The binder covers a mixed surface on bacterial acetylglutamate kinase: an extended N-terminal segment, a hydrophobic patch rimmed with acids, and a helix that runs from basic to acidic along its length.

Target: MPTQAPLHAPDNDALEALAREALARIPEPFSTHLKDVVLIVEDFADEETLKLMGFEDPFELTGLYHGRPIGEKSSFDSGGLPDRIHLYRRPLLDEWCDTGVALDDLITHVVVHEVGHHFGLSDDDMHALEDAEHE

Starting minibinder, 66 residues: SFEIQIRTAPLKGGLSADVIFIRKPNSAHMLVEVFRGKKVLEAFRYDLPPDADFDKEFEETLKSLN

This is the structural model for those sequences.
């Protein structure tokens, strides 16, 4: 058994709550852009999304940040659709079971990685953000 | 080639299981979810041989969960 007792198995609300907590800990200057981010939990990415990201295996995609590139965002993002972070529940559960990491650490890693990728951060910068999440 | 099968079965105590089987060219595994209604209570992952018989694995998994 790679995990604790059944009371720790997540549903969609639990995944969303962990992701919201991780987002809240991301510091400025990124936090300004993340205030209105919508979290969407789904079982898997759809086939079109998997193709666009270059995956055949739906278990390869655990999360995805979707939003306008930084150069296209206004100082006031009132006229556009909010950015979205998708969390893909079954791939996340699969990785959680496979690795034995704490679920909140896994969700933090996915959120920081997707945010970091969106903002064009280096691997070192993303690692530093993730470390700050665990203080 | 790549294959996913999702199978559901009732368990004792008003519970149910979804077993998601994944087969890739050189590996296979299953993700098992135990739930009541729509609430997931527990999840497990098991590695399988790439040529595993999913019918047999499903029966053994249900036996183990009950």
């Amino acid at each position: 058994m790679p995990t604790q007792a059944p009371l720790h198995a997540p549903d969609n609300d639990a995944l969303e709550a962990l992701a919201r907590e991780a987002l809240a800990r991301i510091p400025e200057p990124f936090s300004t852009h993340l205030k209105d981010v919508v979290l969407i939990v789904e079982d898997f990415a759809d086939e079109e999304t998997l193709k666009l990201m270059g995956f055949e295996d739906p278990f390869e995609l655990t999360g995805l940040y979707h939003g306008r590139p930084i150069g296209e965002k206004s100082s006031f993002d009132s006229g556009g659709l909010p950015d979205r972070i998708h969390l893909y529940r079954r791939p996340l559960l699969d990785e959680w079971c496979d690795t034995g990491v704490a679920l909140d650490d896994l969700i933090t890693h996915v959120v920081v990685h997707e945010v970091g990728h969106h903002f064009g951060l280096s691997d070192d910068d993303m690692h530093a953000l993730e470390d700050a999440e665990h203080e | 080639s790549f294959e996913i099968q999702i199978r559901t079965a009732p368990l004792k105590g008003g519970l149910s299981a979804d077993v998601i089987f994944i087969r890739k060219p050189n590996s296979a595994h299953m993700l098992v979810e135990v739930f009541r209604g729509k609430k997931v209570l527990e999840a497990f992952r098991y590695d399988l041989p790439p040529d595993a018989d999913f019918d047999k694995e499903f029966e053994e998994t249900l036996k183990s969960l009950n």

Every structure here is computed, and every verdict on binding is a prediction from the modelled interface, with nothing measured.

At the outset, binder F2, I4, I20 and I22 cover the patch around target P58 and F59. Along the target helix, binder D18 pairs with R90, E33 with R89 and R90, and R45 with D94 and D98, while binder L31 lies between them. Mutations are always in the binder, and each candidate is built on the template, the best design so far.

The predicted effect of E33→F/L41→F/F44→W on binding, judged against the template, is a large reduction. The binder can no longer be placed reliably. Removing the acid that paired with target R89 and R90 is a plausible cause, though the mutations cannot be separated.

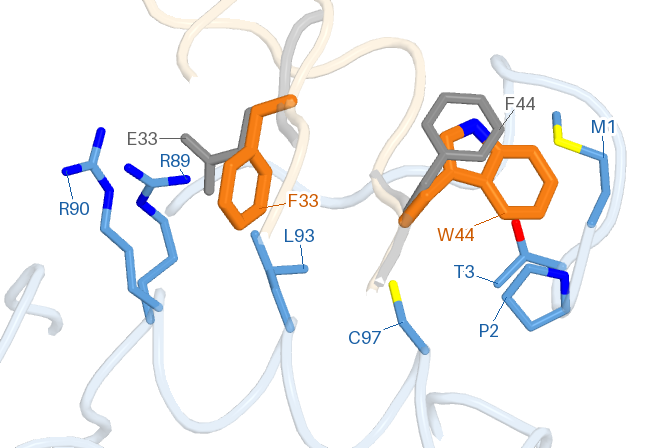
E33→F and F44→W overlaid on the template pose near target M1, R89 and R90, with old side chains gray, new ones orange and target residues blue. Here and below, any dashes link polar atoms that lie close in one sampled model; the description keeps to bonds found in a majority of the models.

According to the structural model, R45→E sharply decreases binding. The arginine formed salt bridges with target D94 and D98. A glutamate would face those acids with its own negative charge, which probably explains why no convincing complex emerges.

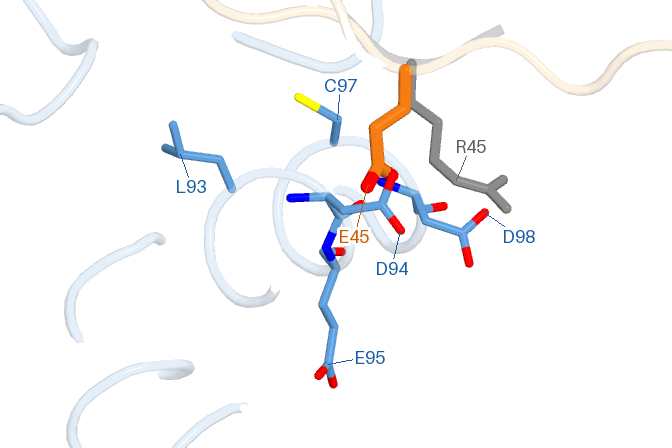
R45→E overlaid on the template pose beside target D94 and D98.

Computed against the template, L31→E/E42→V is strongly negative for binding. Binder L31 rested against target R90, L93 and D94, and E42 against target P6. The new pose is uncertain, but I suspect the cost of burying a carboxylate beside D94.

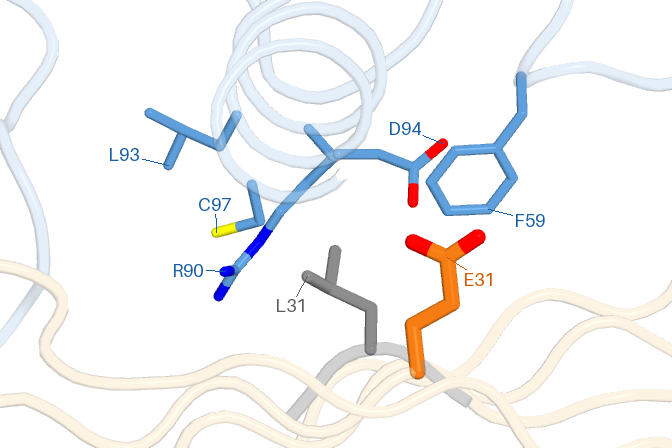
L31→E among target F59, R90, L93 and D94.

The expected effect of L41→M/A43→Y on binding is a large reduction. Both original residues only grazed the target, A43 near target A9 and C97. Tyrosine may be too bulky for that space, though there is no dependable pose to check.

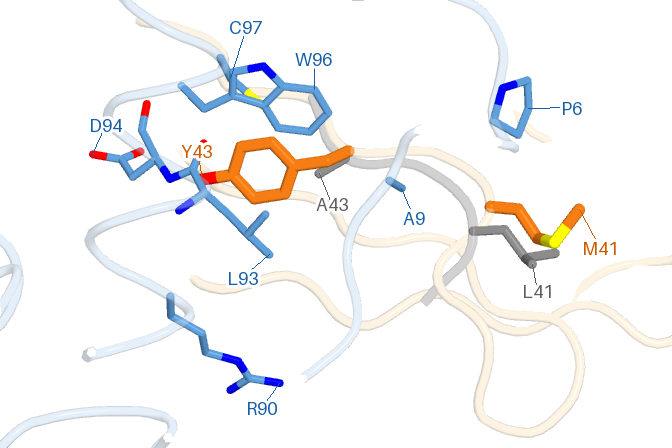
L41→M and A43→Y on the template pose, near target P6, A9, W96 and C97.

According to the model, I6→V/K39→I decreases binding. Binder I6 only brushed target R90, and K39 had no lasting partner, yet the placement becomes uncertain. The contacts do not explain this.

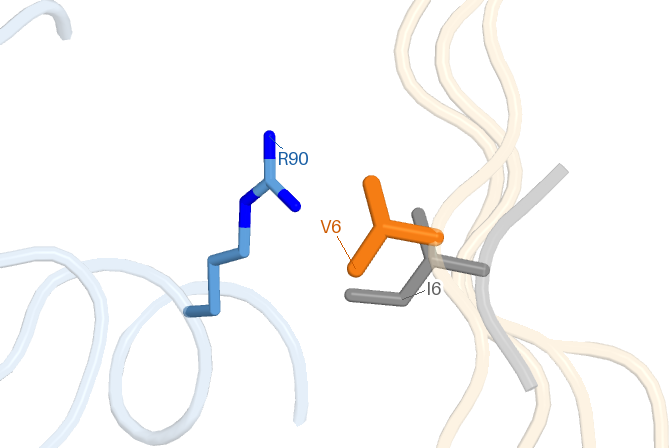
I6→V beside target R90.

Computed against the template, V40→P is strongly positive for binding. Where valine skimmed the surface, proline settles against target A9, D11 and R89. Backbone hydrogen bonds appear from binder L41 to target H8 and from binder A43 to target L7, so proline's restricted geometry may set the fourth strand up to pair with the target's N-terminal segment. This becomes the template.

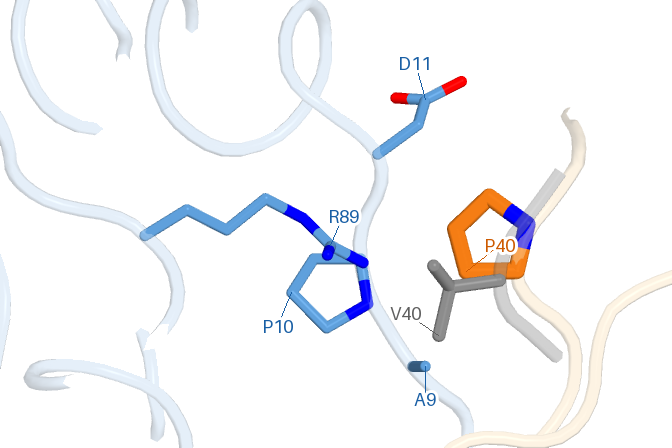
V40→P with target A9, P10, D11 and R89.

The predicted effect of L41→S on binding is a reduction. The backbone bonds to target H8 and A9 survive, but binder I20 loses target F44 and binder E33 loses target L93. Perhaps a small polar residue supports the strand less well.

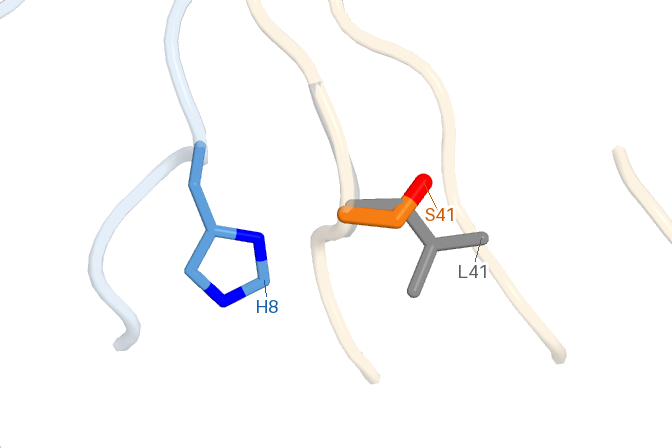
L41→S next to target H8.

According to the model, D18→I greatly decreases binding. Isoleucine still touches target R90 but cannot replace the aspartate's salt bridge, which suggests that charge is what matters here.

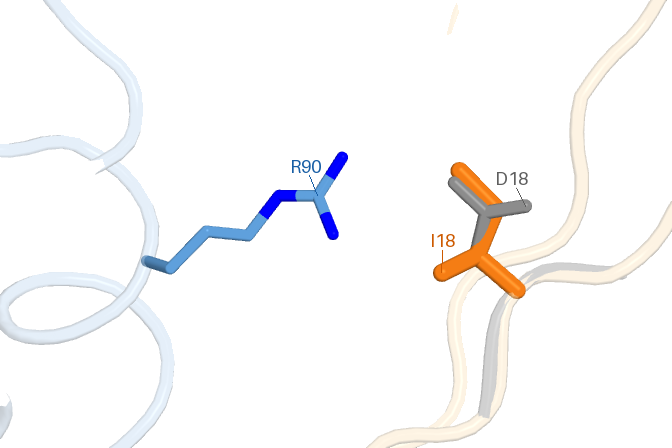
D18→I beside target R90.

Computed against the template, R45→H is strongly negative for binding. Histidine hydrogen-bonds to target D94 and lies against C97 and D98, but the salt bridges go, as does binder L41's bond to target H8. A short, mostly neutral side chain seems a poor match for these acids.

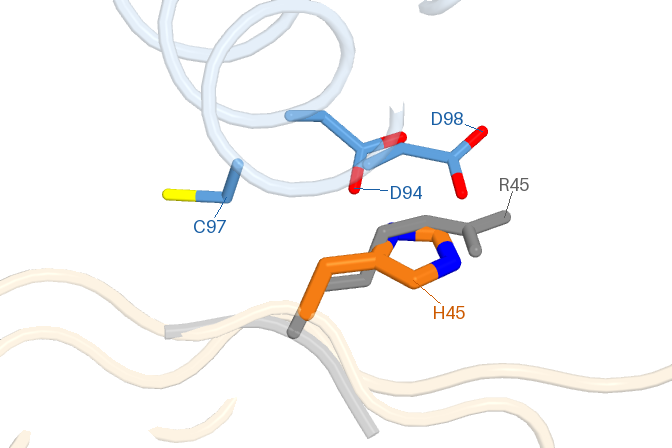
R45→H with target D94, C97 and D98.

The expected effect of L31→W/E33→Q/A43→M on binding is a steep reduction. No trustworthy pose remains. Glutamine gives up the charge pairing with target R89 and R90, and the larger residues may crowd the helix; either could contribute.

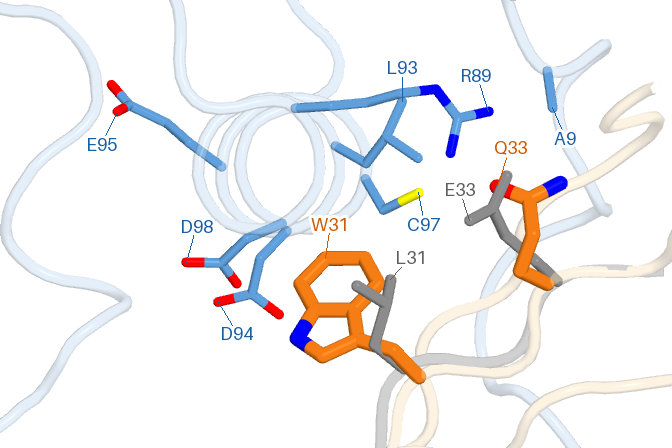
L31→W and E33→Q on the template pose, near target R89, L93 and D94.

In the model, I6→M/I20→T/L41→I greatly decreases binding. Binder M6 reaches target F44 and I41 keeps the backbone bonds. However, I20 spanned target F44, F59 and R90, whereas threonine touches only F59, making lost hydrophobic cover my leading suspect.

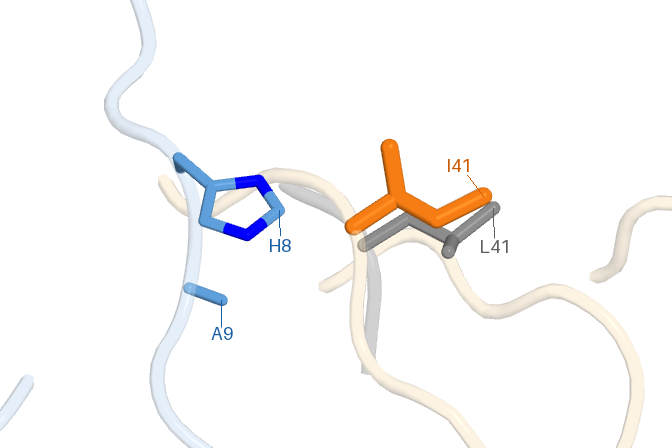
L41→I alongside target H8 and A9.

Computed against the template, L31→F/L41→I/R45→K is negative for binding. Phenylalanine adds contact with target F59 and R90, and lysine preserves the bridges to target D94 and D98. Meanwhile binder F2 loses target P58, I4 loses target F59, and the bond to target H8 disappears, so the binder may sit less well overall.

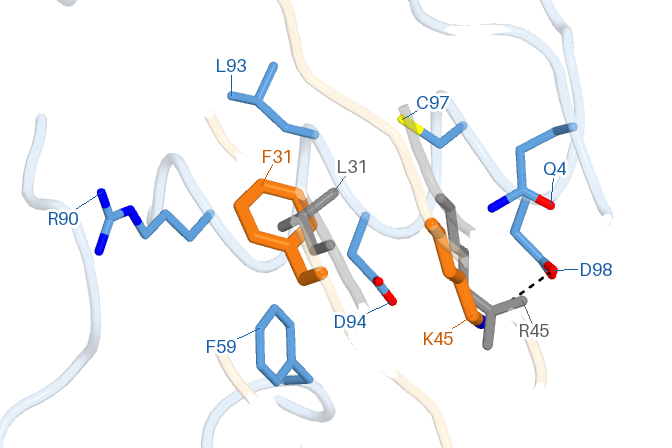
R45→K and L31→F with target Q4, F59, R90, D94 and D98.

The predicted effect of L31→N on binding is a large reduction. Leucine lay against target L93 and D94; with the similarly sized but polar asparagine, the binder finds no secure position. This single mutation argues for a nonpolar residue here.

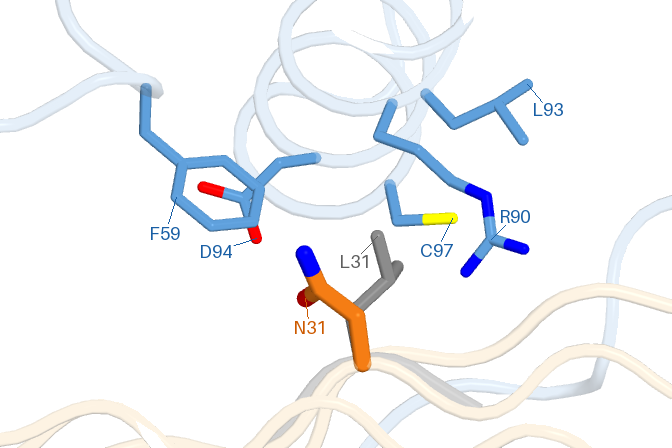
L31→N on the template pose, among target F59, L93 and D94.

According to the model, D18→E/L31→H/E33→D sharply decreases binding. The pose is unreliable. Both acids keep their charge but change their reach toward the target arginines, and position 31 again turns polar, so the blame cannot be assigned.

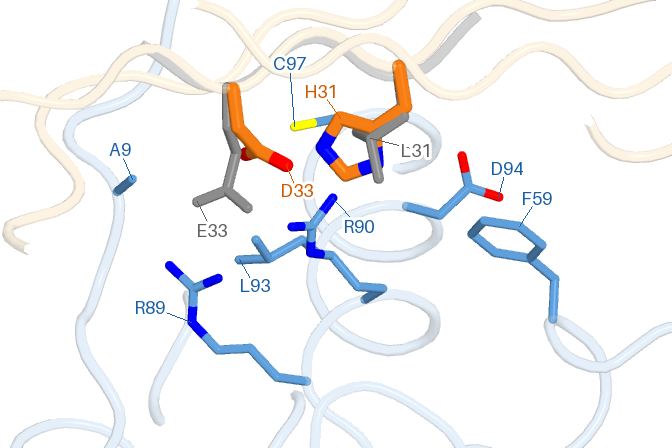
L31→H and E33→D on the template pose, facing target R89, R90 and L93.

Computed against the template, F2→Y/L41→I is essentially flat for binding. Tyrosine stays on target D57 and P58 and adds a hydrogen bond to the backbone of target E56, with no evident net benefit. Isoleucine maintains the strand pairing. Neither is kept.

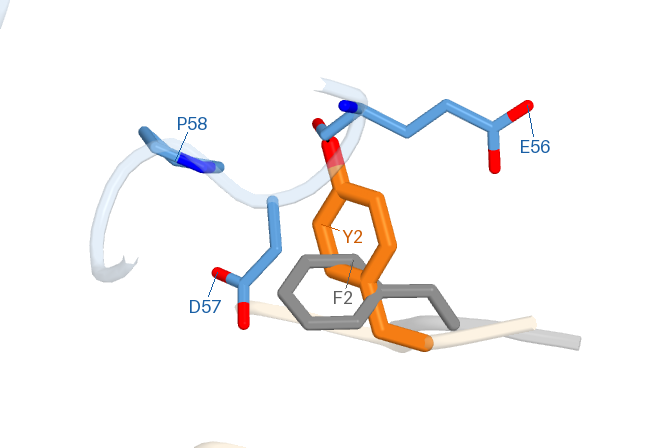
F2→Y with target E56, D57 and P58.

The predicted effect of I4→F/K24→R/F44→M on binding is an improvement. Binder F4 meets target F44 and F59, while R24 retains the salt bridge to target D57 and M44 the contact with target P6. The aromatic cluster is an appealing explanation, though not tested alone. All three mutations enter the template.

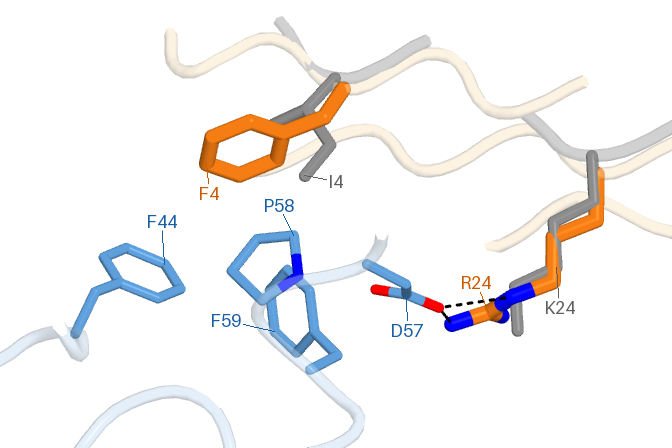
I4→F and K24→R with target F44, D57, P58 and F59.

According to the model, I22→D/A43→V increases binding. Valine keeps the backbone bond to target L7 and fills a pocket lined by target L7, A9, L93, W96 and C97. Aspartate stays on target F59 but approaches the like-charged D57, while binder R24 gains a salt bridge to target E60. The filled pocket plausibly outweighs any repulsion, and both mutations are carried forward.

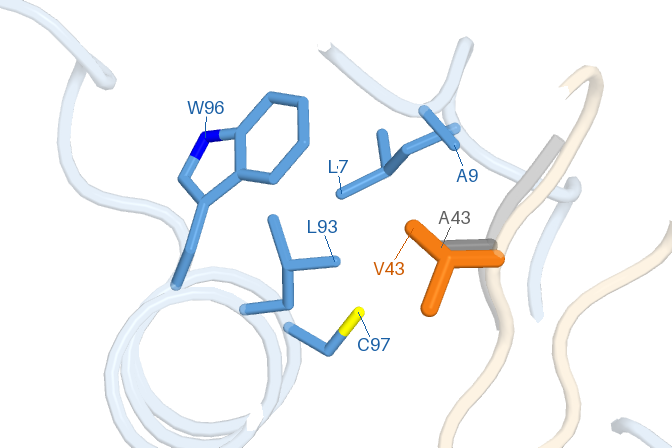
A43→V among target L7, A9, L93, W96 and C97.

Computed against the template, D22→A/Y46→F/S64→L is about flat for binding. Alanine removes the charge beside target D57, but binder R24 loses target E60, perhaps cancelling any gain. Binder F46 still covers target M1 and P2, and position 64 makes no lasting contact. The template stands.

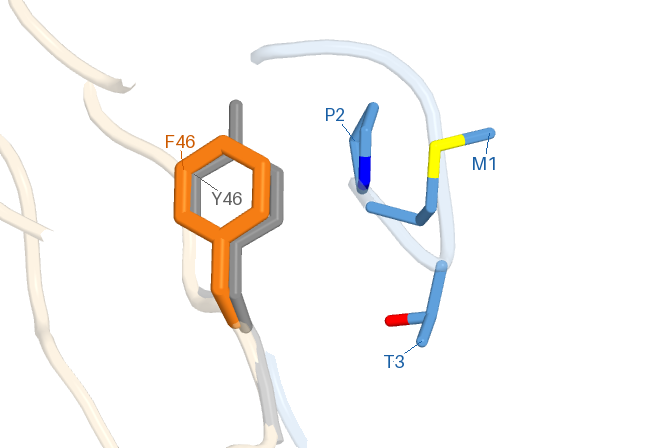
Y46→F beside target M1, P2 and T3.

The expected effect of F2→Y/F4→M/D22→L on binding is roughly neutral. Tyrosine and methionine touch the same target residues as the phenylalanines they replace. Leucine lies against target D57 and F59, and the bridge to target E60 is again lost. These mutations are not adopted.

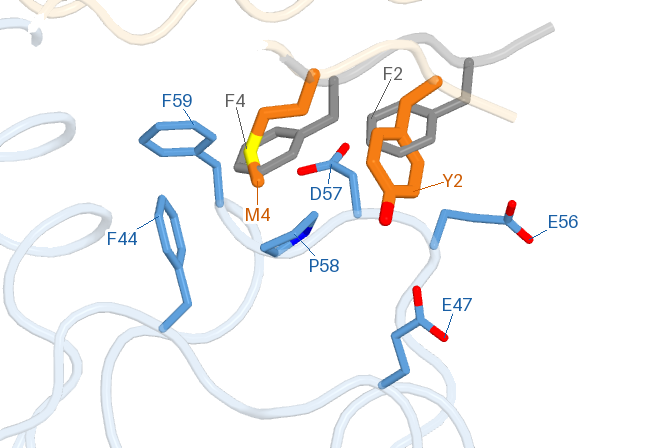
F2→Y and F4→M with target F44, E56, P58 and F59.

The best design overall carries I4→F/I22→D/K24→R/V40→P/A43→V/F44→M and is predicted to bind far better than the start.

Final sequence: SFEFQIRTAPLKGGLSADVIFDRRPNSAHMLVEVFRGKKPLEVMRYDLPPDADFDKEFEETLKSLN

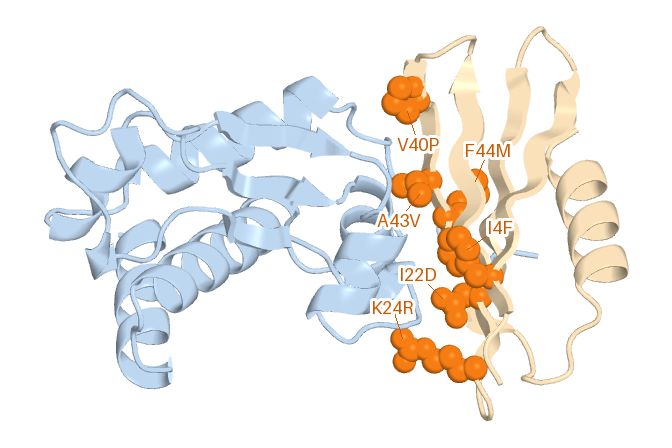
The whole final complex, with the target pale blue, the binder pale orange and side chains that differ from the start as orange spheres.

Against the target helix, the predictions favor matched charges around a nonpolar centre: binder D18 and E33 facing the target's R89 and R90, arginine at 45 facing target D94 and D98, and leucine at 31 between them. Along the target's N-terminal segment they favor backbone pairing, with proline at binder 40, leucine or isoleucine at 41, and probably a compact hydrophobic residue such as valine at 43.

Over target F44 and F59, they favor substantial hydrophobic side chains at binder 4 and 20, with a base at 24 for the acidic rim. Binder positions 2 and 46 appear to accept phenylalanine or tyrosine, and 22 is permissive. The clearest things to avoid are losing the charge at 18 or 45 and putting a polar residue at 31 or 41. Replacing E33, making 20 small and polar, or placing a bulky residue at 43 also looks unfavorable, though that evidence comes only from combined mutations.